The target is the endolysin of Enterobacteria phage PRD1.

Target sequence: MQYTLWDIISRVESNGNLKALRFEPEYYQRRMERGDWDNSIIQNIRAANKCSLGTARMIYCSSWGAVQIMGFNLYLNGAFNLSVAHFMENEAYQVNEFRRFLLKNGLTEYTPERLASDKAARVKFAKVYNGAESYADLILQACQFYGVK

Starting minibinder sequence: HESAPEIAAKGILKISKGAKKLIEKEAKKGKTEKQLIKMGKDMVRKEVAKFLAENSGSDQAPQIKKDMNDMHEFLQLAAVLWFREVLDQLAKAQ

Predicted starting complex, target first:
């Protein structure tokens, strides 16, 4: 079975569902209470989606697509400037933004084989990508599904 | 003393969790996709209206209403997408 890191992570995050969407209410609550929105990201979201401030804030605080990229990461520097609707309909856009996220976070050296065989690498990847060490168990299960050695 | 953003955020949290639970529960009863979408949208609309009524006496009521109306549009979309997530989960269980 052929597989990529994209296949592993998309299985973990959404079981390959390009149209997956998850609103993060606790994250939204913290942004509202602190008022610490990144205004440049909000402006990027509003321009790309032609939406209200309130909707832009919810997009900012939601996870989008097969690998569940958060809206604030998706629109961070304005390089991705299309709507979330376009993003959800186009695997190539999602793969490209996944690679950009990996690069930004120092995750480009992780292969499926390394994640399957090296627990320390798997845990480090899990902490950076998701924040929780238990995510490493999900990565291993996805690797096992694909028969990664 | 809670601010308008804190009040709206608590409302959004409660409504989003409740909408997901309703869709999960009703999907197990053999309802059609159309029925589940309608139920989810109706539930969100009712809960937003209830929330606004509960806060209508506040001197922050206009600001709460603005925040909730902005969020209501997104919750209508989110409820539909949560329905599809529930169906995917049920299909895998078979």
């Amino acid at each position: 079975m052929q597989y990529t890191l994209w296949d592993i992570i998309s299985r973990v995050e959404s079981n390959g569902n390009l149209k997956a969407l998850r609103f993060e209410p606790e994250y939204y609550q913290r942004r509202m209470e602190r008022g610490d929105w990144d205004n440049s990201i909000i402006q990027n979201i509003r321009a790309a989606n032609k939406c209200s401030l309130g909707t832009a804030r919810m997009i900012y605080c939601s996870s989008w697509g097969a690998v569940q990229i958060m809206g604030f990461n998706l629109y961070l520097n304005g390089a991705f400037n299309l709507s979330v609707a376009h993003f959800m309909e186009n695997e190539a856009y999602q793969v490209n933004e996944f690679r950009r996220f990996l690069l930004k976070n120092g995750l480009t050296e992780y292969t499926p084989e390394r994640l399957a065989s090296d627990k320390a690498a798997r845990v480090k990847f899990a902490k950076v990508y998701n924040g929780a060490e238990s995510y490493a168990d999900l990565i291993l299960q996805a690797c096992q599904f694909y028969g990664v050695k | 003393h809670e601010s308008a953003p804190e009040i709206a955020a608590k409302g959004i949290l409660k409504i989003s969790k409740g909408a997901k639970k309703l869709i999960e529960k009703e999907a197990k009863k053999g309802k059609t996709e159309k029925q589940l979408i309608k139920m989810g949208k109706d539930m969100v609309r009712k809960e937003v209206a209830k929330f606004l009524a509960e806060n209508s006496g506040s001197d922050q009521a206009p600001q709460i209403k603005k925040d909730m109306n902005d969020m209501h549009e997104f919750l209508q979309l989110a409820a539909v997408l949560w329905f599809r997530e529930v169906l995917d989960q049920l299909a895998k269980a078979q």

All structures and binding outcomes here come from computation, not from measurements in the laboratory.

## Variant 1: positions 6, 9 and 82

Changing the binder's Glu6 to Ala, Ala9 to Leu and Trp82 to Tyr is predicted to be neutral. Helix 1 loses a charge and gains nonpolar surface, while helix 3 takes a smaller aromatic side chain. Neither the start nor this variant can be placed reliably on the target, so there are no contacts to compare. The start remains the best design so far.

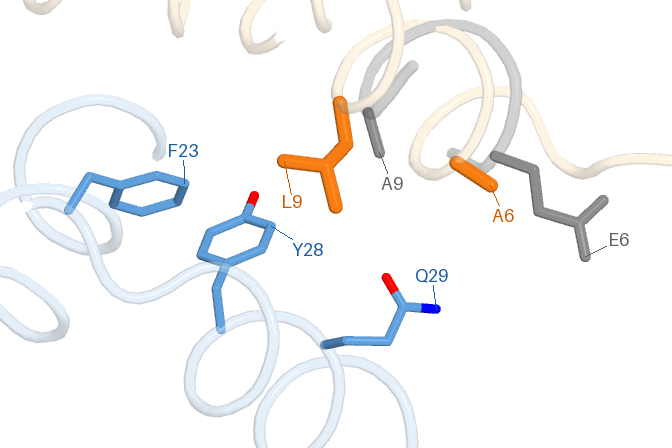
Ala9 to Leu and Glu6 to Ala near target Phe23, Tyr28 and Gln29 (blue), with old side chains (gray) overlaid on the new ones (orange). These views use one predicted model apiece and draw its polar contacts as dashes; the discussion ignores those that don't recur across predictions.

## Variant 2: four tyrosines

With Glu6 to Tyr, Leu13 to Tyr and Lys17 to Tyr in helix 1, plus Phe74 to Tyr in helix 3, the binder scores below the start. Tyrosine can both pack and hydrogen bond, but adding it at these sites yields no well-defined binding mode, and the changes are dropped.

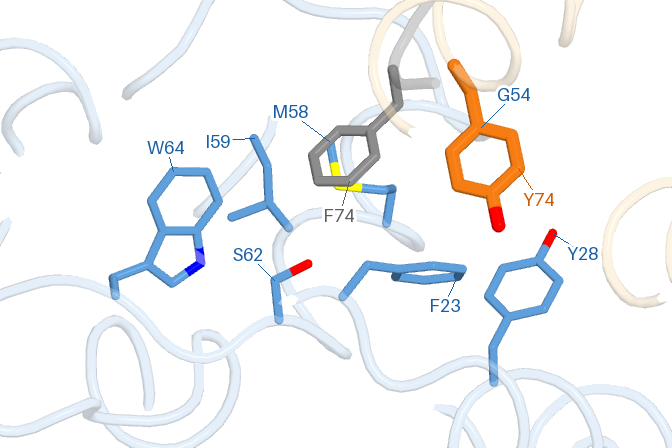
Phe74 to Tyr, with target Phe23, Tyr28, Met58, Ile59 and Trp64.

## Variant 3: positions 5, 17 and 92

Pro5 to Met, Lys17 to Tyr and Lys92 to Tyr are together predicted to diminish binding. Helix 1 trades a rigid proline for a flexible side chain, and helices 1 and 3 each lose a positive charge. The binder's placement is still uncertain, so the decline cannot be traced to a contact.

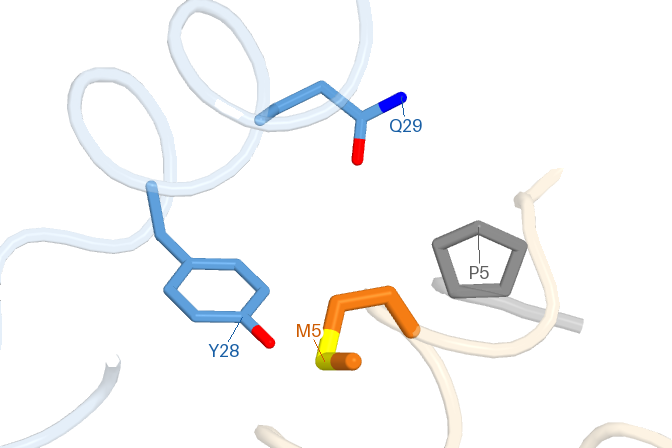
Pro5 to Met, overlaid in the new pose beside target Tyr28 and Gln29.

## Variant 4: positions 5, 10 and 71

The combination of Pro5 to Ile, Lys10 to Asn and Met71 to Arg scores about level with the start. Helix 1 gives up its proline and a charge, while helix 3 gains a charge at a nonpolar site. A tie between two designs that lack a dependable pose says little about what these positions tolerate. The start is retained.

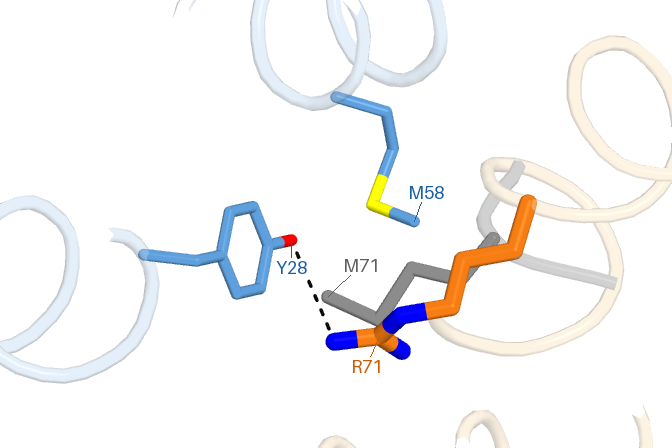
Met71 to Arg, with target Tyr28 and Met58.

## Variant 5: positions 9, 73, 82 and 85

Ala9 to Ser, Glu73 to Gln, Trp82 to His and Glu85 to Gln are predicted to be deleterious as a set. Serine generally favors a helix less than alanine does, and helix 3 loses two negative charges and a broad nonpolar ring system. Any of these could matter, but the modelled complex is too uncertain to say which.

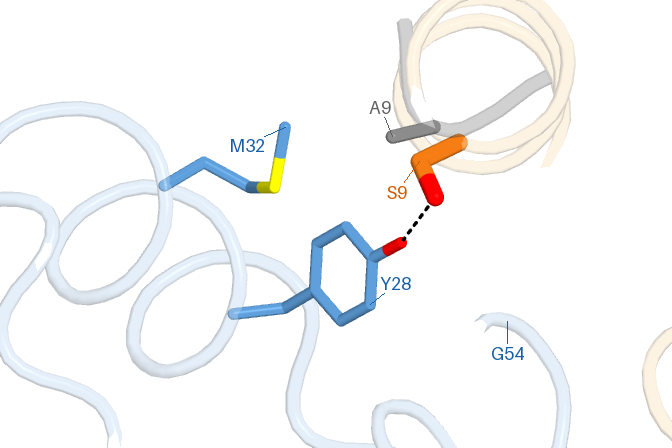
Ala9 to Ser, overlaid in the new pose with target Tyr28, Met32 and Gly54.

## Variant 6: position 74

On its own, Phe74 to Tyr scores below the start. The only difference is a hydroxyl on a ring in helix 3. Burying a hydroxyl without a hydrogen bond partner is costly, so this position may prefer a purely nonpolar ring, though no trustworthy pose is available to support that inference.

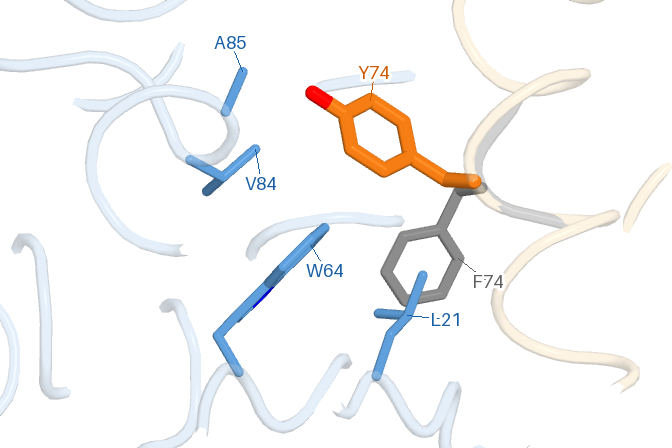
Phe74 to Tyr, overlaid in the new pose with target Leu21, Trp64, Val84 and Ala85.

## Variant 7: positions 5, 12, 73 and 85

Combining Pro5 to Trp, Ile12 to Val, Glu73 to Leu and Glu85 to Lys is predicted to diminish binding. Helix 1 gains bulk at one site and loses a little at another, and helix 3 becomes more positive. The docking stays unresolved, and so does the cause.

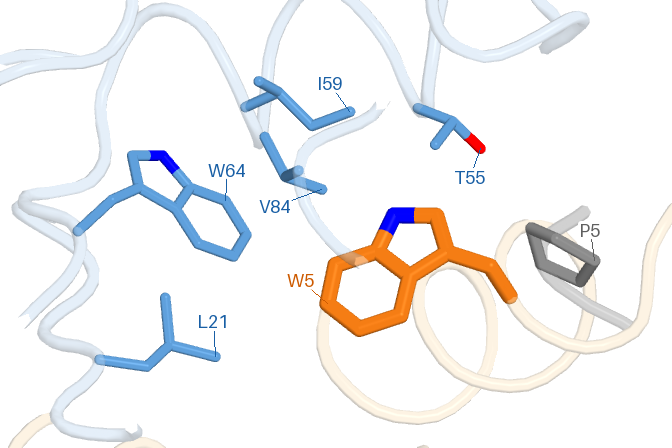
Pro5 to Trp, overlaid in the new pose with target Leu21, Thr55, Ile59 and Trp64.

## Variant 8: positions 6, 9, 70 and 73

A binder carrying Glu6 to Lys, Ala9 to Ser, Asp70 to Gln and Glu73 to Ala scores below the start, again without a clear pose. As in variants 5 and 7, losing binder Glu73 accompanies a decline, but other changes come with it each time, so it cannot be singled out.

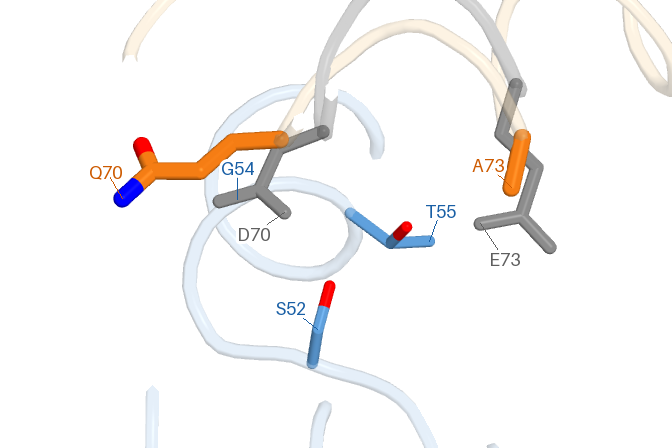
Asp70 to Gln and Glu73 to Ala, with target Ser52, Gly54 and Thr55.

## Variant 9: a valine and three tryptophans

Pro5 to Val, Met71 to Trp, Leu81 to Trp and Glu85 to Trp are predicted to be deleterious, though with some doubt. Loading helix 3 with large rings supplies plenty of hydrophobic surface without establishing a definite fit. The start is still the best design so far.

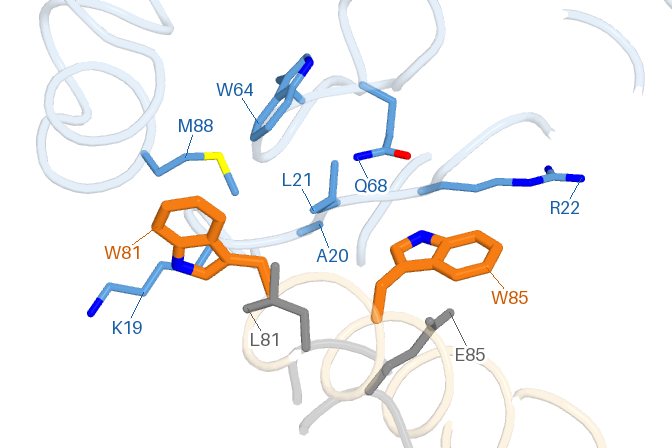
Leu81 to Trp and Glu85 to Trp, with target residues including Lys19, Leu21, Trp64 and Met88.

## Variant 10: position 16

Ser16 to Trp is predicted to diminish binding. A small polar residue in helix 1 becomes the largest side chain available. Crowding is a plausible cause, but there are no reliable contacts to check it against. Serine stays.

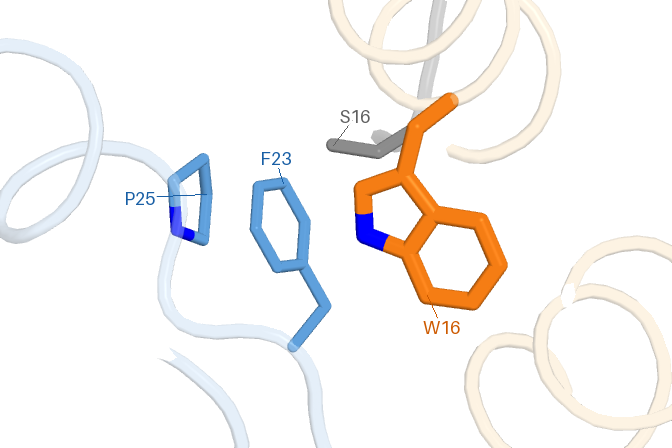
Ser16 to Trp, with target Phe23 and Pro25.

## Variant 11: positions 6, 9, 12 and 82

Together, Glu6 to Ala, Ala9 to Leu, Ile12 to Phe and Trp82 to Tyr are predicted to boost binding, and this becomes the best design so far. The binder now adopts a well-defined pose. In helix 1, Leu9 rests against target Phe23 and Pro25, Phe12 meets target Met58, and Ala6 grazes target Gln29. In helix 3, Tyr82 lies against target Lys19 and Met88.

Variant 1 has the same changes except Ile12 to Phe, so the comparison isolates that change in this background. Phenylalanine reaches farther than isoleucine, and its flat ring probably suits the flexible, sulfur-containing side chain of target Met58. Whether it would help without the other three changes is untested. All four are carried forward.

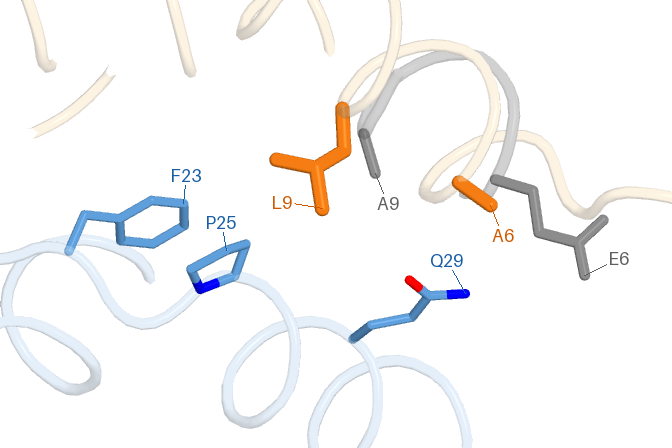
Ala9 to Leu and Glu6 to Ala, overlaid in the new pose with target Phe23, Pro25 and Gln29.

## Variant 12: position 89

Gln89 to Lys probably scores below variant 11 and is not kept. The glutamine, late in helix 3, touches target Leu21, whereas the lysine finds no lasting partner. The binder shifts, bringing its Ser3 into a hydrogen bond with target Glu33 and its Pro5 against the same residue. Meanwhile binder Phe12 leaves target Met58, and binder Lys66 approaches the similarly charged target Arg57. The lost packing and added repulsion may outweigh the new contacts.

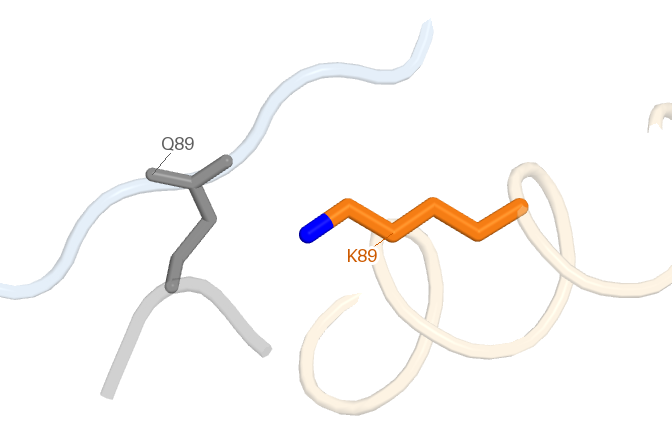
Gln89 to Lys, overlaid in the new pose, with no target residue near enough to draw.

## Variant 13: positions 82 and 93

Pairing Tyr82 to Phe with Ala93 to Lys is predicted to be deleterious, so variant 11 stands. Binder Tyr82 contacts target Lys19 and Met88, but phenylalanine there only brushes target Leu21. At the end of helix 3, Ala93 sits against target Pro25, a contact that lysine does not maintain.

The pose moves much as in variant 12. Binder Ser3 gains a hydrogen bond to target Glu33 and binder Phe74 reaches target Leu21, but binder Lys66 again nears target Arg57. Binder Phe12 loses target Met58, and binder Glu73 loses its hydrogen bond to target Thr55. Either change could drive the shift, whose effects extend well beyond the altered sites.

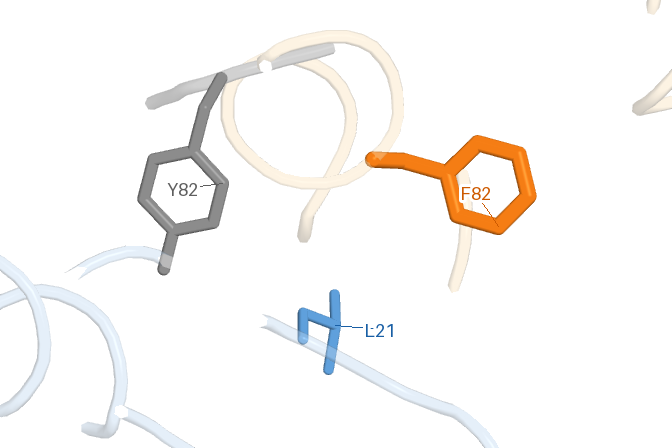
Tyr82 to Phe, overlaid in the new pose beside target Leu21.

## Variant 14: positions 5 and 43

With Pro5 to Leu and Met43 to Phe, the binder scores far above variant 11 and becomes the best design so far. Proline, early in helix 1, contacts target Met32, and leucine extends this to target Gln29. Binder Leu9 trades target Pro25 for Tyr28, binder Phe12 gains target Phe23, and binder Leu81 gains target Trp64, while binder Asp70 eases away from target Gly54.

Position 43, in helix 2, has no persistent target contact with either side chain. Phenylalanine there may adjust how the helices pack together, while removing proline may let helix 1 settle against the target's aromatic residues. The two contributions cannot be separated, and context likely matters, since earlier variants replacing Pro5 show no gain.

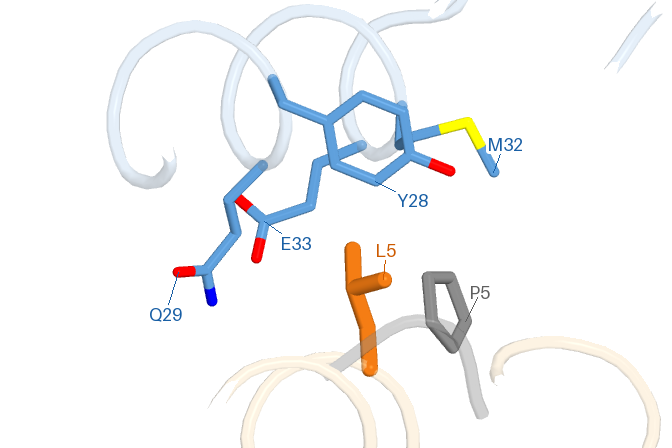
Pro5 to Leu, with target Tyr28, Gln29, Met32 and Glu33.

## Variant 15: position 78

Ala78 to Leu is predicted to be slightly beneficial and is carried forward. Alanine at this helix 3 site scarcely reaches target Leu21, while leucine packs against it, probably filling a small nonpolar gap. A salt bridge also appears between binder Arg84 and target Glu89, so the modest gain may not be entirely local.

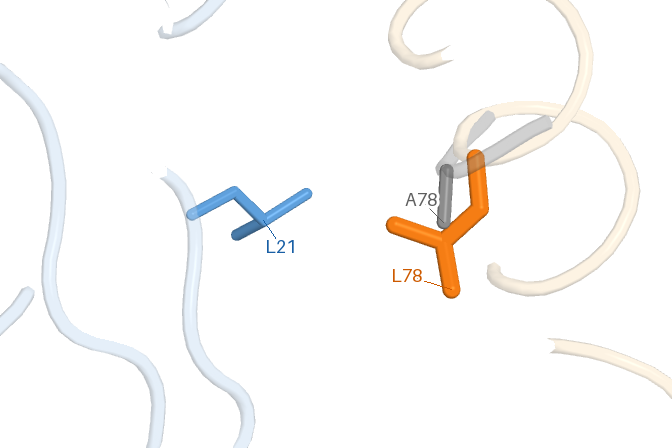
Ala78 to Leu beside target Leu21.

## Variant 16: positions 24, 72 and 83

Glu24 to Lys, His72 to Leu and Phe83 to Thr are predicted to boost binding over variant 15, giving a new best design so far. Position 24 lies in helix 1 and the others in helix 3, and none engages the target consistently before or after. Elsewhere, binder Leu81 gains packing with target Leu21, and the salt bridge from binder Arg84 to target Glu89 disappears, suggesting that it is dispensable. The contacts explain little here, and the benefit may arise within the binder's own fold.

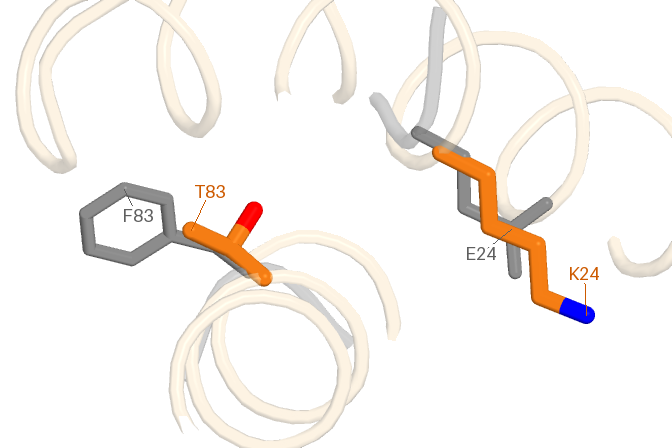
Glu24 to Lys and Phe83 to Thr, with no target residue close enough to show.

## Variant 17: position 5

Leu5 to Asn is predicted to be neutral, leaving variant 16 in place. Asparagine keeps the contact with target Met32 but not the one with target Gln29. Binder Leu13 gains target Phe23, while binder Leu9 loses target Gln29 and binder Glu73 loses its packing against target Thr55.

A polar residue thus serves about as well as leucine. This suggests that the gain in variant 14 owes less to leucine's hydrophobicity than to removing proline, adding Phe43, or both.

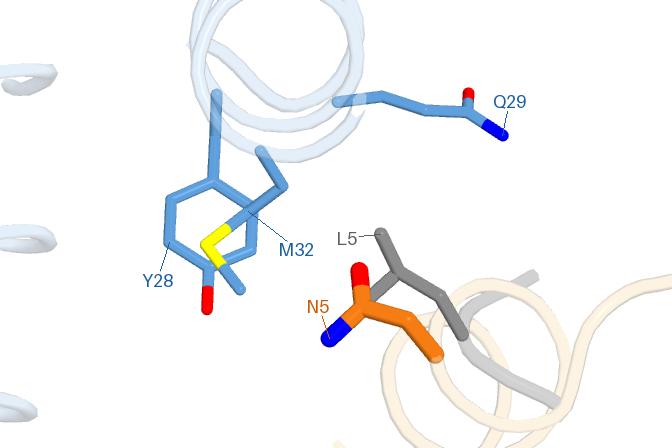
Leu5 to Asn, with target Tyr28, Gln29 and Met32.

## Variant 18: positions 70, 74 and 78

Asp70 to Tyr, Phe74 to Leu and Leu78 to Val, all in helix 3, are predicted to diminish binding sharply. In variant 16, binder Phe74 nestles among target Thr55, Met58, Ile59 and Trp64, and its backbone hydrogen bonds to that threonine. Binder Leu78 covers target Leu21, and binder Asp70 skims target Gly54, Thr55 and Met58.

After the changes, the binder can no longer be placed reliably. Smaller side chains at 74 and 78 may underfill the nonpolar surface, and tyrosine at 70 may crowd its edge, but their individual effects are unknown. None is kept.

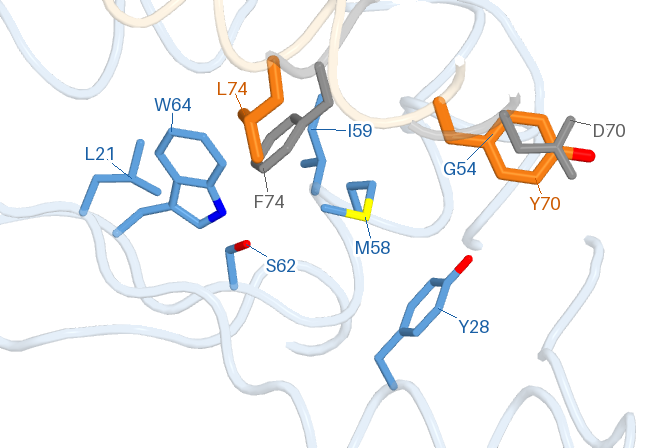
Phe74 to Leu and Asp70 to Tyr, with target residues including Gly54, Met58, Ile59 and Trp64.

## Variant 19: positions 15, 63, 84 and 91

The binder with Ile15 to Val, Gln63 to Lys, Arg84 to Lys and Ala91 to Lys scores far below variant 16 and loses its defined pose. Of the four original residues, only Arg84 holds a target contact, lying against target Lys19. Shortening Ile15 might loosen packing around helix 1, and the added positive charge on helix 3 might be unfavorable near a target bearing Lys19 and Arg57. The contacts alone do not account for so large a drop.

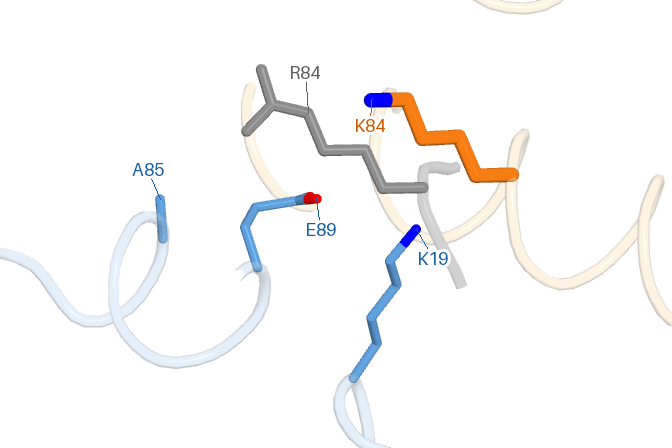
Arg84 to Lys, with target Lys19, Ala85 and Glu89.

## The final design and what the predictions favor

Variant 16 is the best overall, scoring far above the start with a confidently modelled interface. It carries Pro5 to Leu, Glu6 to Ala, Ala9 to Leu, Ile12 to Phe, Glu24 to Lys, Met43 to Phe, His72 to Leu, Ala78 to Leu, Trp82 to Tyr and Phe83 to Thr.

Final sequence: HESALAIALKGFLKISKGAKKLIKKEAKKGKTEKQLIKMGKDFVRKEVAKFLAENSGSDQAPQIKKDMNDMLEFLQLLAVLYTREVLDQLAKAQ

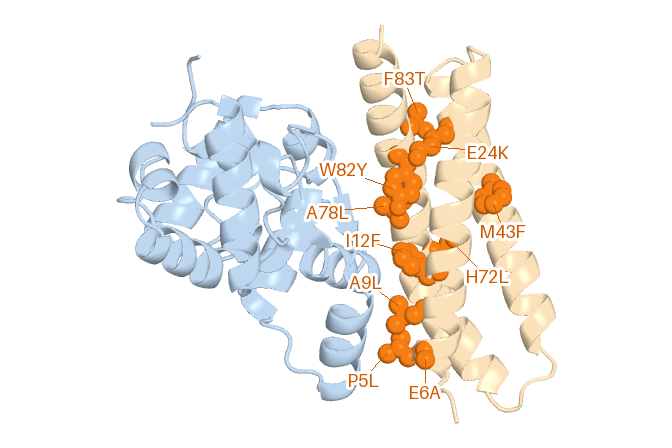
The final complex, with the target in pale blue, the binder in pale orange and side chains that differ from the start as orange spheres.

The predictions favor a largely nonpolar face built from helices 1 and 3. On helix 1, the clearest preference is for phenylalanine at 12, against target Phe23 and Met58. Binder Leu9 adds packing with target Phe23, Tyr28 and Gln29, and binder Leu13 with target Pro25. Position 5, beside target Met32, accepts either leucine or asparagine.

On helix 3, the favored design seats Phe74 among target Thr55, Met58, Ile59 and Trp64, with binder Met71 against target Tyr28 and Met58. Binder Leu78, Leu81 and Tyr82 gather around target Leu21, with leucine slightly preferred to alanine at 78.

Polar residues border this face, although no variant tests them singly. Binder Glu73 hydrogen bonds to target Ser52 and Thr55, and binder Glu85 to target Asn17. Binder Arg84 lies along target Lys19, which forms a salt bridge with binder Asp88.

The predictions argue against tyrosine at 74 and tryptophan at 16, at least in the starting background, and probably against lysine at 89. They also disfavor combinations that scatter large aromatics along the helices, shrink positions 74 and 78 while enlarging 70, or add lysines late in helix 3. They favor side chains sized to the target's nonpolar patches, with hydrogen bond partners at the rim.